Student: How does a binder grip a site that combines an exposed strand edge, nonpolar side chains and a helix lined with acids? The target is a DUF1508 domain-containing protein from Bradyrhizobium, and the binder is a nanobody.

Target: MTSSPNDHFVVTYQQGERPDRWSWEIRRRSKPLGIKMTGDGYQSDSAARFAGKQALADFLAELSKEEKLPRK

Starting nanobody: QVQLQESGGGLVQAGESLRLSCAASGGTSSIKILGWFRQAPGKEREFVASIFIRGGRRYAMDFVKGRFTISRDNSKNTLYLQMNSLKPEDTAVYYCAAALRYSALPRPRYYDYWGQGTQVTVSS

The two are predicted to dock like this:
Amino acid sequence: MTSSPNDHFVVTYQQGERPDRWSWEIRRRSKPLGIKMTGDGYQSDSAARFAGKQALADFLAELSKEEKLPRK
Amino acid sequence: QVQLQESGGGLVQAGESLRLSCAASGGTSSIKILGWFRQAPGKEREFVASIFIRGGRRYAMDFVKGRFTISRDNSKNTLYLQMNSLKPEDTAVYYCAAALRYSALPRPRYYDYWGQGTQVTVSS
Repeated sequence: MTSSPNDHFVVTYQQGERPDRWSWEIRRRSKPLGIKMTGDGYQSDSAARFAGKQALADFLAELSKEEKLPRK
Repeated sequence: QVQLQESGGGLVQAGESLRLSCAASGGTSSIKILGWFRQAPGKEREFVASIFIRGGRRYAMDFVKGRFTISRDNSKNTLYLQMNSLKPEDTAVYYCAAALRYSALPRPRYYDYWGQGTQVTVSS
């Protein structure tokens, strides 16, 4: 086991006082990511959370492929 | 064939601002992500920020937090990088790049088309 499960996670937050403007952000528990990954313009907390989890899954899946490929 | 052309680079003093532009032409409907990279002498090309063509998704490196803002116009053919509070360590050739897949990681090898670059030099 080379990494902890759930090291990366999604947070959601409202943009200002607009109840229909939600955002997601990907964060890492073990140490700062060094990069801010966000999505804006969602109409609800659950819509933002779903979209953020999709983005996280895509990111981790592609990162996993990269770790398995020979370096050039 | 996507073609990208940067402009807006130059020589400025520390603390000043510059706005870079990137005009996209050719098969631009295939573009999923537009991004900015930079390369300082003797260093590898590094990711700066990106904006996804659909939705509100954006990536930006922490070292530019609060200083650089990526945007594009409503036509979706021009990408901008507003660079404020410039520092000598921001000196580099800045490149516009386009990726054809939403899954592309914010790394150079995942971007399919590149501009020629524009020099930004920040003196102290």

Tutor: The structures and changes in binding are all computed, not measured. Numbering runs sequentially along each chain, not by an antibody scheme. The nanobody starts with backbone hydrogen bonds from G56, R58, A60 and D62 to the target's D40, T38, K36 and G34, along the strand edge. Its CDR3 loop meets the target's helix at F59, E62, L63 and E66.

Student: Does P106V with R107W compromise recognition of the target?

Tutor: Yes, predicted recognition is severely compromised. In the starting design, P106 rests against the target's I35 and R107 forms a salt bridge with its E66. The variant cannot be placed reliably. Losing either proline's rigidity or the charge pair could be responsible.

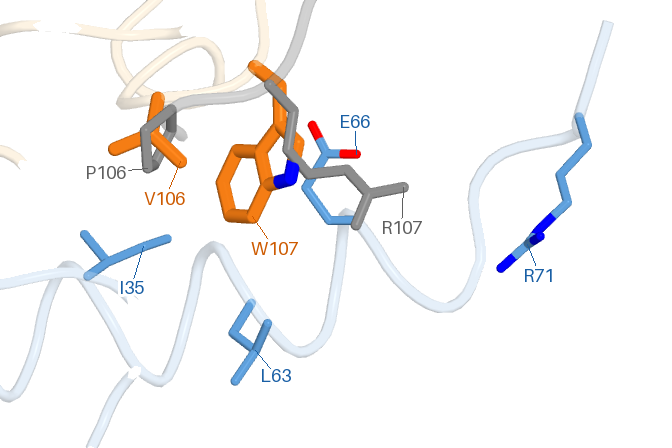
P106V and R107W near target I35, L63 and E66, with old side chains gray, new ones orange and target residues blue. Here and below, any dashes link polar atoms that lie close in one sampled model; only those that persist from model to model count as bonds in the text.

Student: In which direction does L105F with P106R push binding?

Tutor: Sharply downward in the prediction, leaving no dependable binding mode. L105 originally nestles against target F59, E62 and L63. Phenylalanine may be too bulky there, or arginine may be unwelcome beside the target's nonpolar I35.

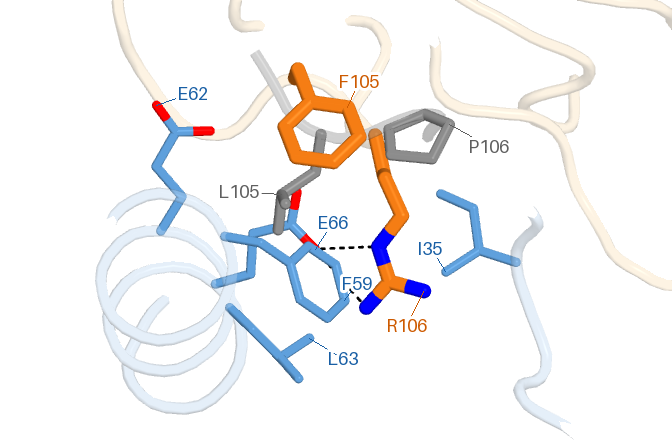
L105F and P106R with target I35, F59, E62 and L63.

Student: How does binding shift, if at all, with Y110D?

Tutor: It is predicted to shift downward. The tyrosine leans on target E62, whereas aspartate makes no lasting contact. Besides removing the ring, the mutation puts a negative charge near an acidic helix, which probably repels it.

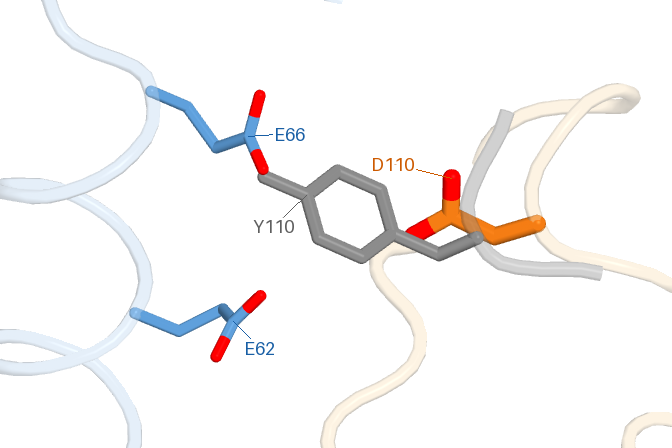
Y110D beside target E62 and E66.

Student: Do R57Y, R58K and Y110R together compromise recognition?

Tutor: Yes, modelled recognition suffers greatly. Beforehand, R57 lies against target W24 and A55, R58 pairs its backbone with target T38, and Y110 touches target E62. Afterward, the complex is too uncertain to show which mutation does the damage.

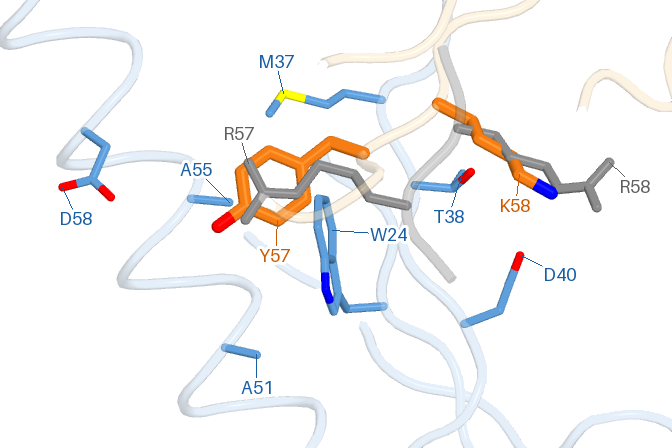
R57Y and R58K with target W24, T38, A55 and D58.

Student: Which way does R57E alone push binding?

Tutor: Steeply downward, by prediction, and the nanobody finds no convincing position. Arginine's long chain can lie along the ring of target W24, with its positive charge near the acidic helix. Glutamate is shorter and oppositely charged, so it plausibly suits neither neighbor.

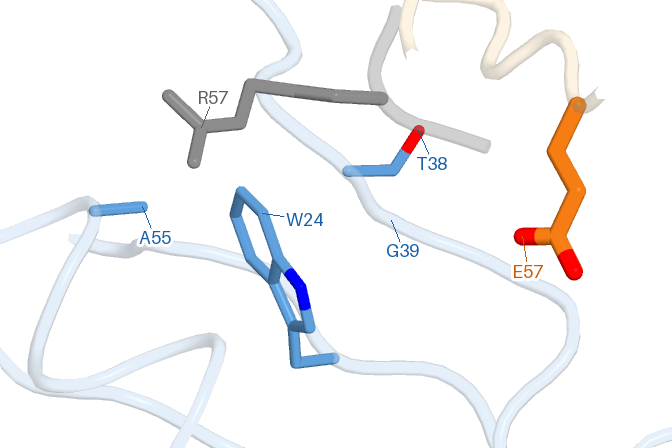
R57E laid onto the earlier design's pose, with target W24, T38 and A55.

Student: Can you tell me how binding shifts with K32Y and R58K?

Tutor: Predicted binding shifts upward, making this the best design so far, and both mutations carry forward. K58 keeps the hydrogen bond to target T38, which runs between backbones and needs no arginine. Position 32, in CDR1, has no persistent target contact before or after. The contacts don't explain the gain.

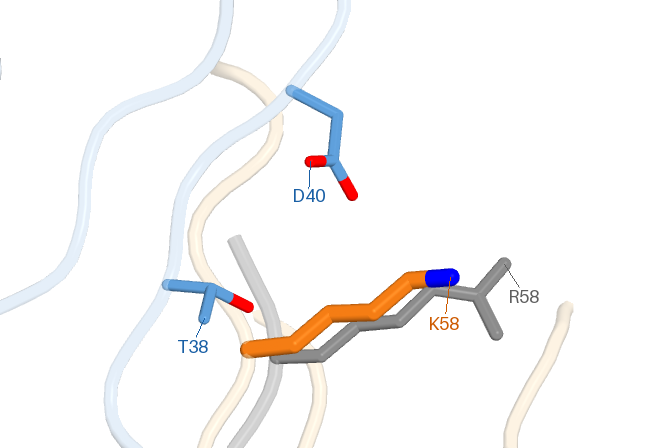
R58K near target T38 and D40.

Student: Does Y102F compromise recognition?

Tutor: No, computed recognition is essentially unaffected. Tyrosine only grazes target D58, while phenylalanine sits against it. The binder's A104 also gains contact with target D58 and F59, but its S103 stops packing against target E62. These changes may offset one another, and Y102 stays.

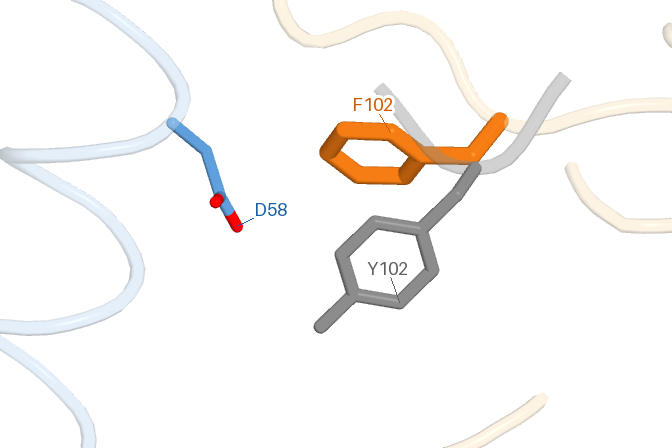
Y102F beside target D58.

Student: In which direction do K58Y, Y102F and R107H push binding?

Tutor: Far downward in the model, with no trustworthy arrangement of the pair. Y102F alone is neutral, so suspicion falls on the others. Histidine is shorter and mostly uncharged, a poor substitute in R107's salt bridge to target E66. Tyrosine might also disturb the backbone pairing of K58 with target T38.

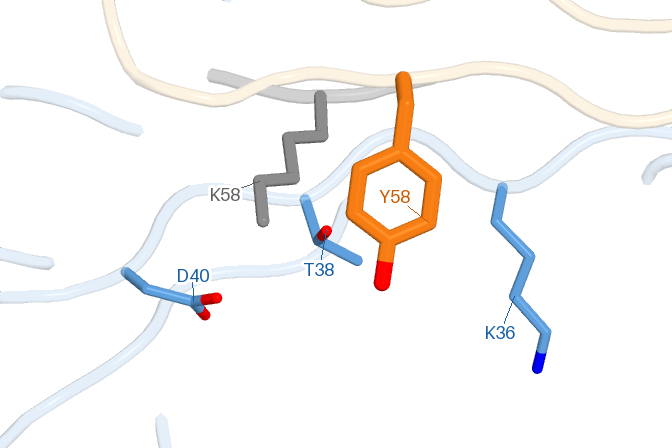
K58Y with target K36, T38 and D40.

Student: What shift, if any, comes with P108A?

Tutor: An upward one in predicted binding, so A108 joins the best design so far. Neither residue holds a contact with the target, but the neighbors adjust. Y102 now packs against target D58 and hydrogen bonds to it, and A104 reaches it too, while S103 gives up its packing on target E62. Removing proline's constraint may let CDR3 settle better against the helix.

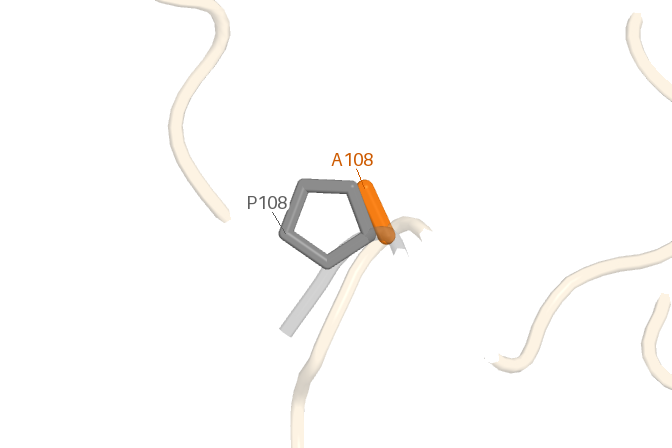
P108A, with no target residue close enough to be drawn.

Student: Do G55L, Y59P and Y110A compromise recognition?

Tutor: Yes, heavily, according to the prediction, and no clear docking emerges. In the best design so far, G55's backbone hydrogen bonds to target Y42, Y59 covers target I35 and M37, and Y110 hydrogen bonds to target E66. Proline is a natural suspect, since it removes the aromatic ring and fits poorly within a strand, but all three mutations could contribute.

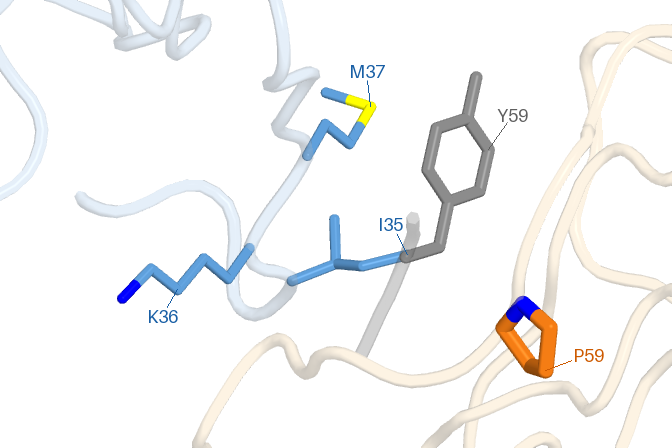
Y59P laid onto the earlier design's pose, with target I35, K36 and M37.

Student: With A108 in place, which way does Y102F push binding?

Tutor: Nowhere much; predicted binding stays put, and the tyrosine is kept. Phenylalanine loses the hydrogen bond to target D58 but still presses against it. That suggests the hydroxyl adds little, perhaps because bonding to an exposed aspartate merely replaces bonds to water.

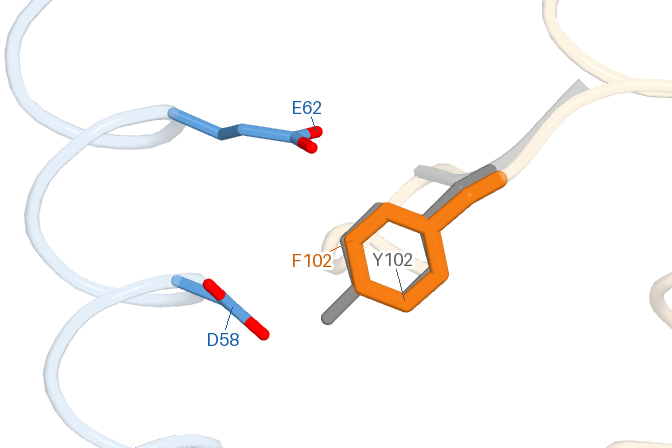
Y102F with target D58 and E62.

Student: How does binding shift with G55D, L100I and Y102F together?

Tutor: It shifts upward in the prediction, and all three carry forward. Position 55 loses its backbone hydrogen bond to target Y42 and now only brushes it. Position 100 has no stable target contact either way, and F102 stays against target D58 without the hydrogen bond. These contacts don't account for the improvement. Since Y102F alone is neutral, the gain presumably involves at least one of the other two.

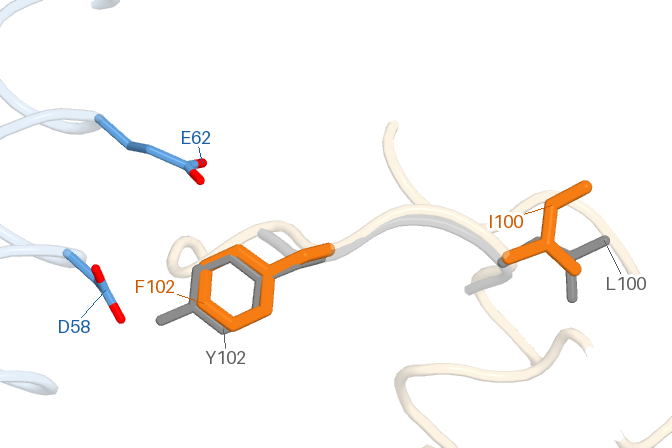
Y102F and L100I with target D58 and E62.

Student: Do F102Y, S103A and L105A compromise recognition?

Tutor: Yes, expected recognition drops a long way. Y102 regains its hydrogen bond to target D58, but S103's bond to target E62 disappears. Where L105 spans target F59, E62, L63 and E66, alanine scarcely reaches E62. The binder's A104 also loses its packing on target D58 and its backbone bond to E62. Trimming the two side chains appears to loosen this stretch of the loop.

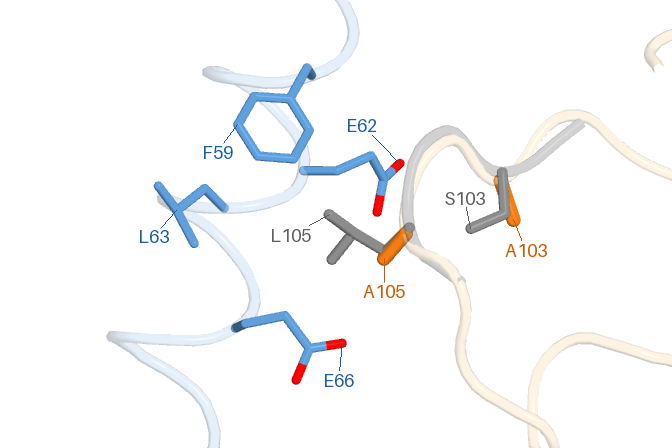
L105A and S103A with target F59, E62, L63 and E66.

Student: In which direction do S103G, A104T and L105S push binding?

Tutor: Strongly downward, as modelled. T104 still meets target D58 and F59, but the hydrogen bonds from positions 103 and 104 to target E62 are gone, and G103 and S105 merely skim that residue. A small polar serine probably cannot replace leucine on the nonpolar patch, though this variant doesn't isolate that loss.

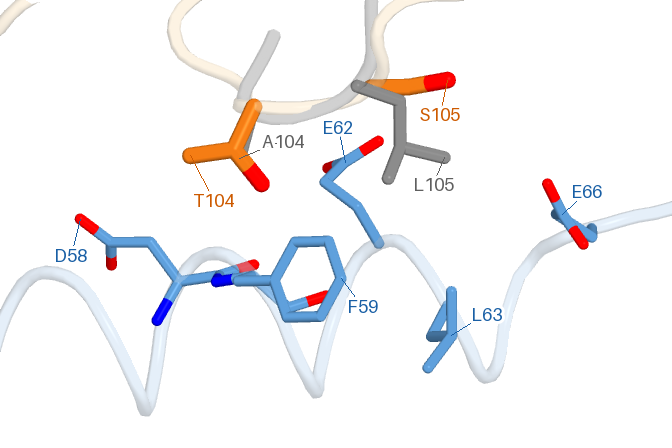
A104T and L105S with target D58, F59, E62 and L63.

Student: Could you tell me how binding shifts with R57Y and F102K?

Tutor: Computed binding shifts downward. In the best design so far, R57 also forms a salt bridge with target D58. Tyrosine keeps the packing on target W24 and A55 but cannot supply that charge. K102 makes no sustained contact, so a positive charge near the acids is apparently not enough. Nearby, A104 comes away from target D58 and F59, and S103 trades its hydrogen bond to target E62 for simple contact.

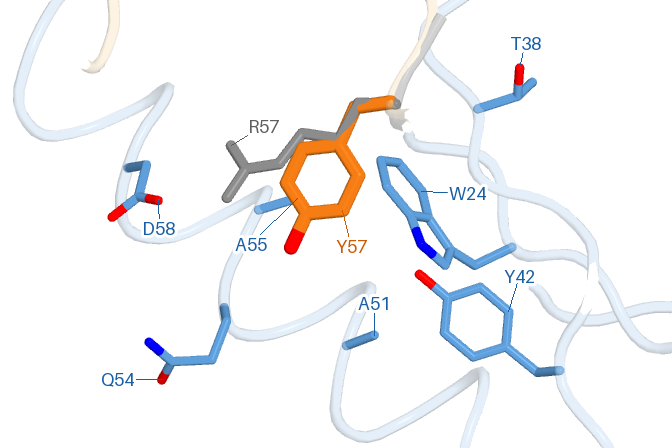
R57Y with target W24, A55 and D58.

Student: Do A104L, L105M and R107E compromise recognition?

Tutor: Yes, predicted recognition is much poorer. L104 still touches target D58, F59 and E62, but both it and S103 lose their hydrogen bonds to E62. M105 reaches target E62 and E66 while missing the nonpolar F59 and L63. E107 loses contact with target E66, as one would expect of like charges. A new salt bridge from the binder's K58 to target D40 evidently doesn't compensate.

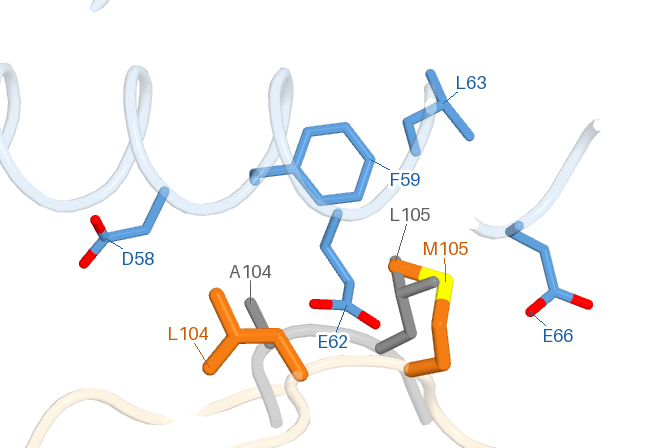
A104L and L105M with target D58, F59, E62, L63 and E66.

Student: Which design comes out best overall?

Tutor: The one carrying K32Y, G55D, R58K, L100I, Y102F and P108A. It is predicted to bind far better than the start, and its interface is modelled with confidence.

Its sequence: QVQLQESGGGLVQAGESLRLSCAASGGTSSIYILGWFRQAPGKEREFVASIFIRDGRKYAMDFVKGRFTISRDNSKNTLYLQMNSLKPEDTAVYYCAAAIRFSALPRARYYDYWGQGTQVTVSS

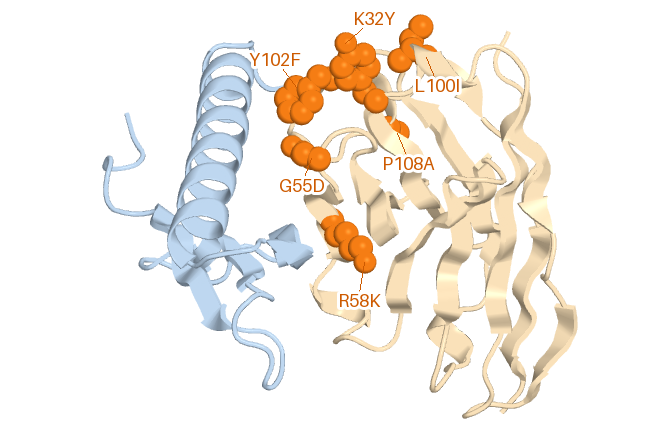
The whole final complex, with the target pale blue, the binder pale orange and side chains that differ from the start as orange spheres.

Student: So what does this target want from a binder?

Tutor: The predictions favor a grip on both strand and helix. Along the strand edge, binder positions 58, 60 and 62 pair through their backbones, while F47, Y59, M61 and P106 gather around target I35. Lysine and arginine both support the pairing at 58. Position 57 favors arginine, which can both lie against target W24 and pair with target D58.

On the helix, they favor an aromatic ring at binder position 102, with or without a hydroxyl, and the small S103 and A104 hydrogen bonding to target E62. Leucine at 105 covers target F59 and L63, while R107, R109 and Y110 engage target E66. Alanine is preferred to proline at 108, despite making no steady contact itself.

They argue against acidic residues at 57 and 110. With less certainty, because those mutations come in groups, they also discourage proline at 59 and replacing S103, L105, P106 or R107.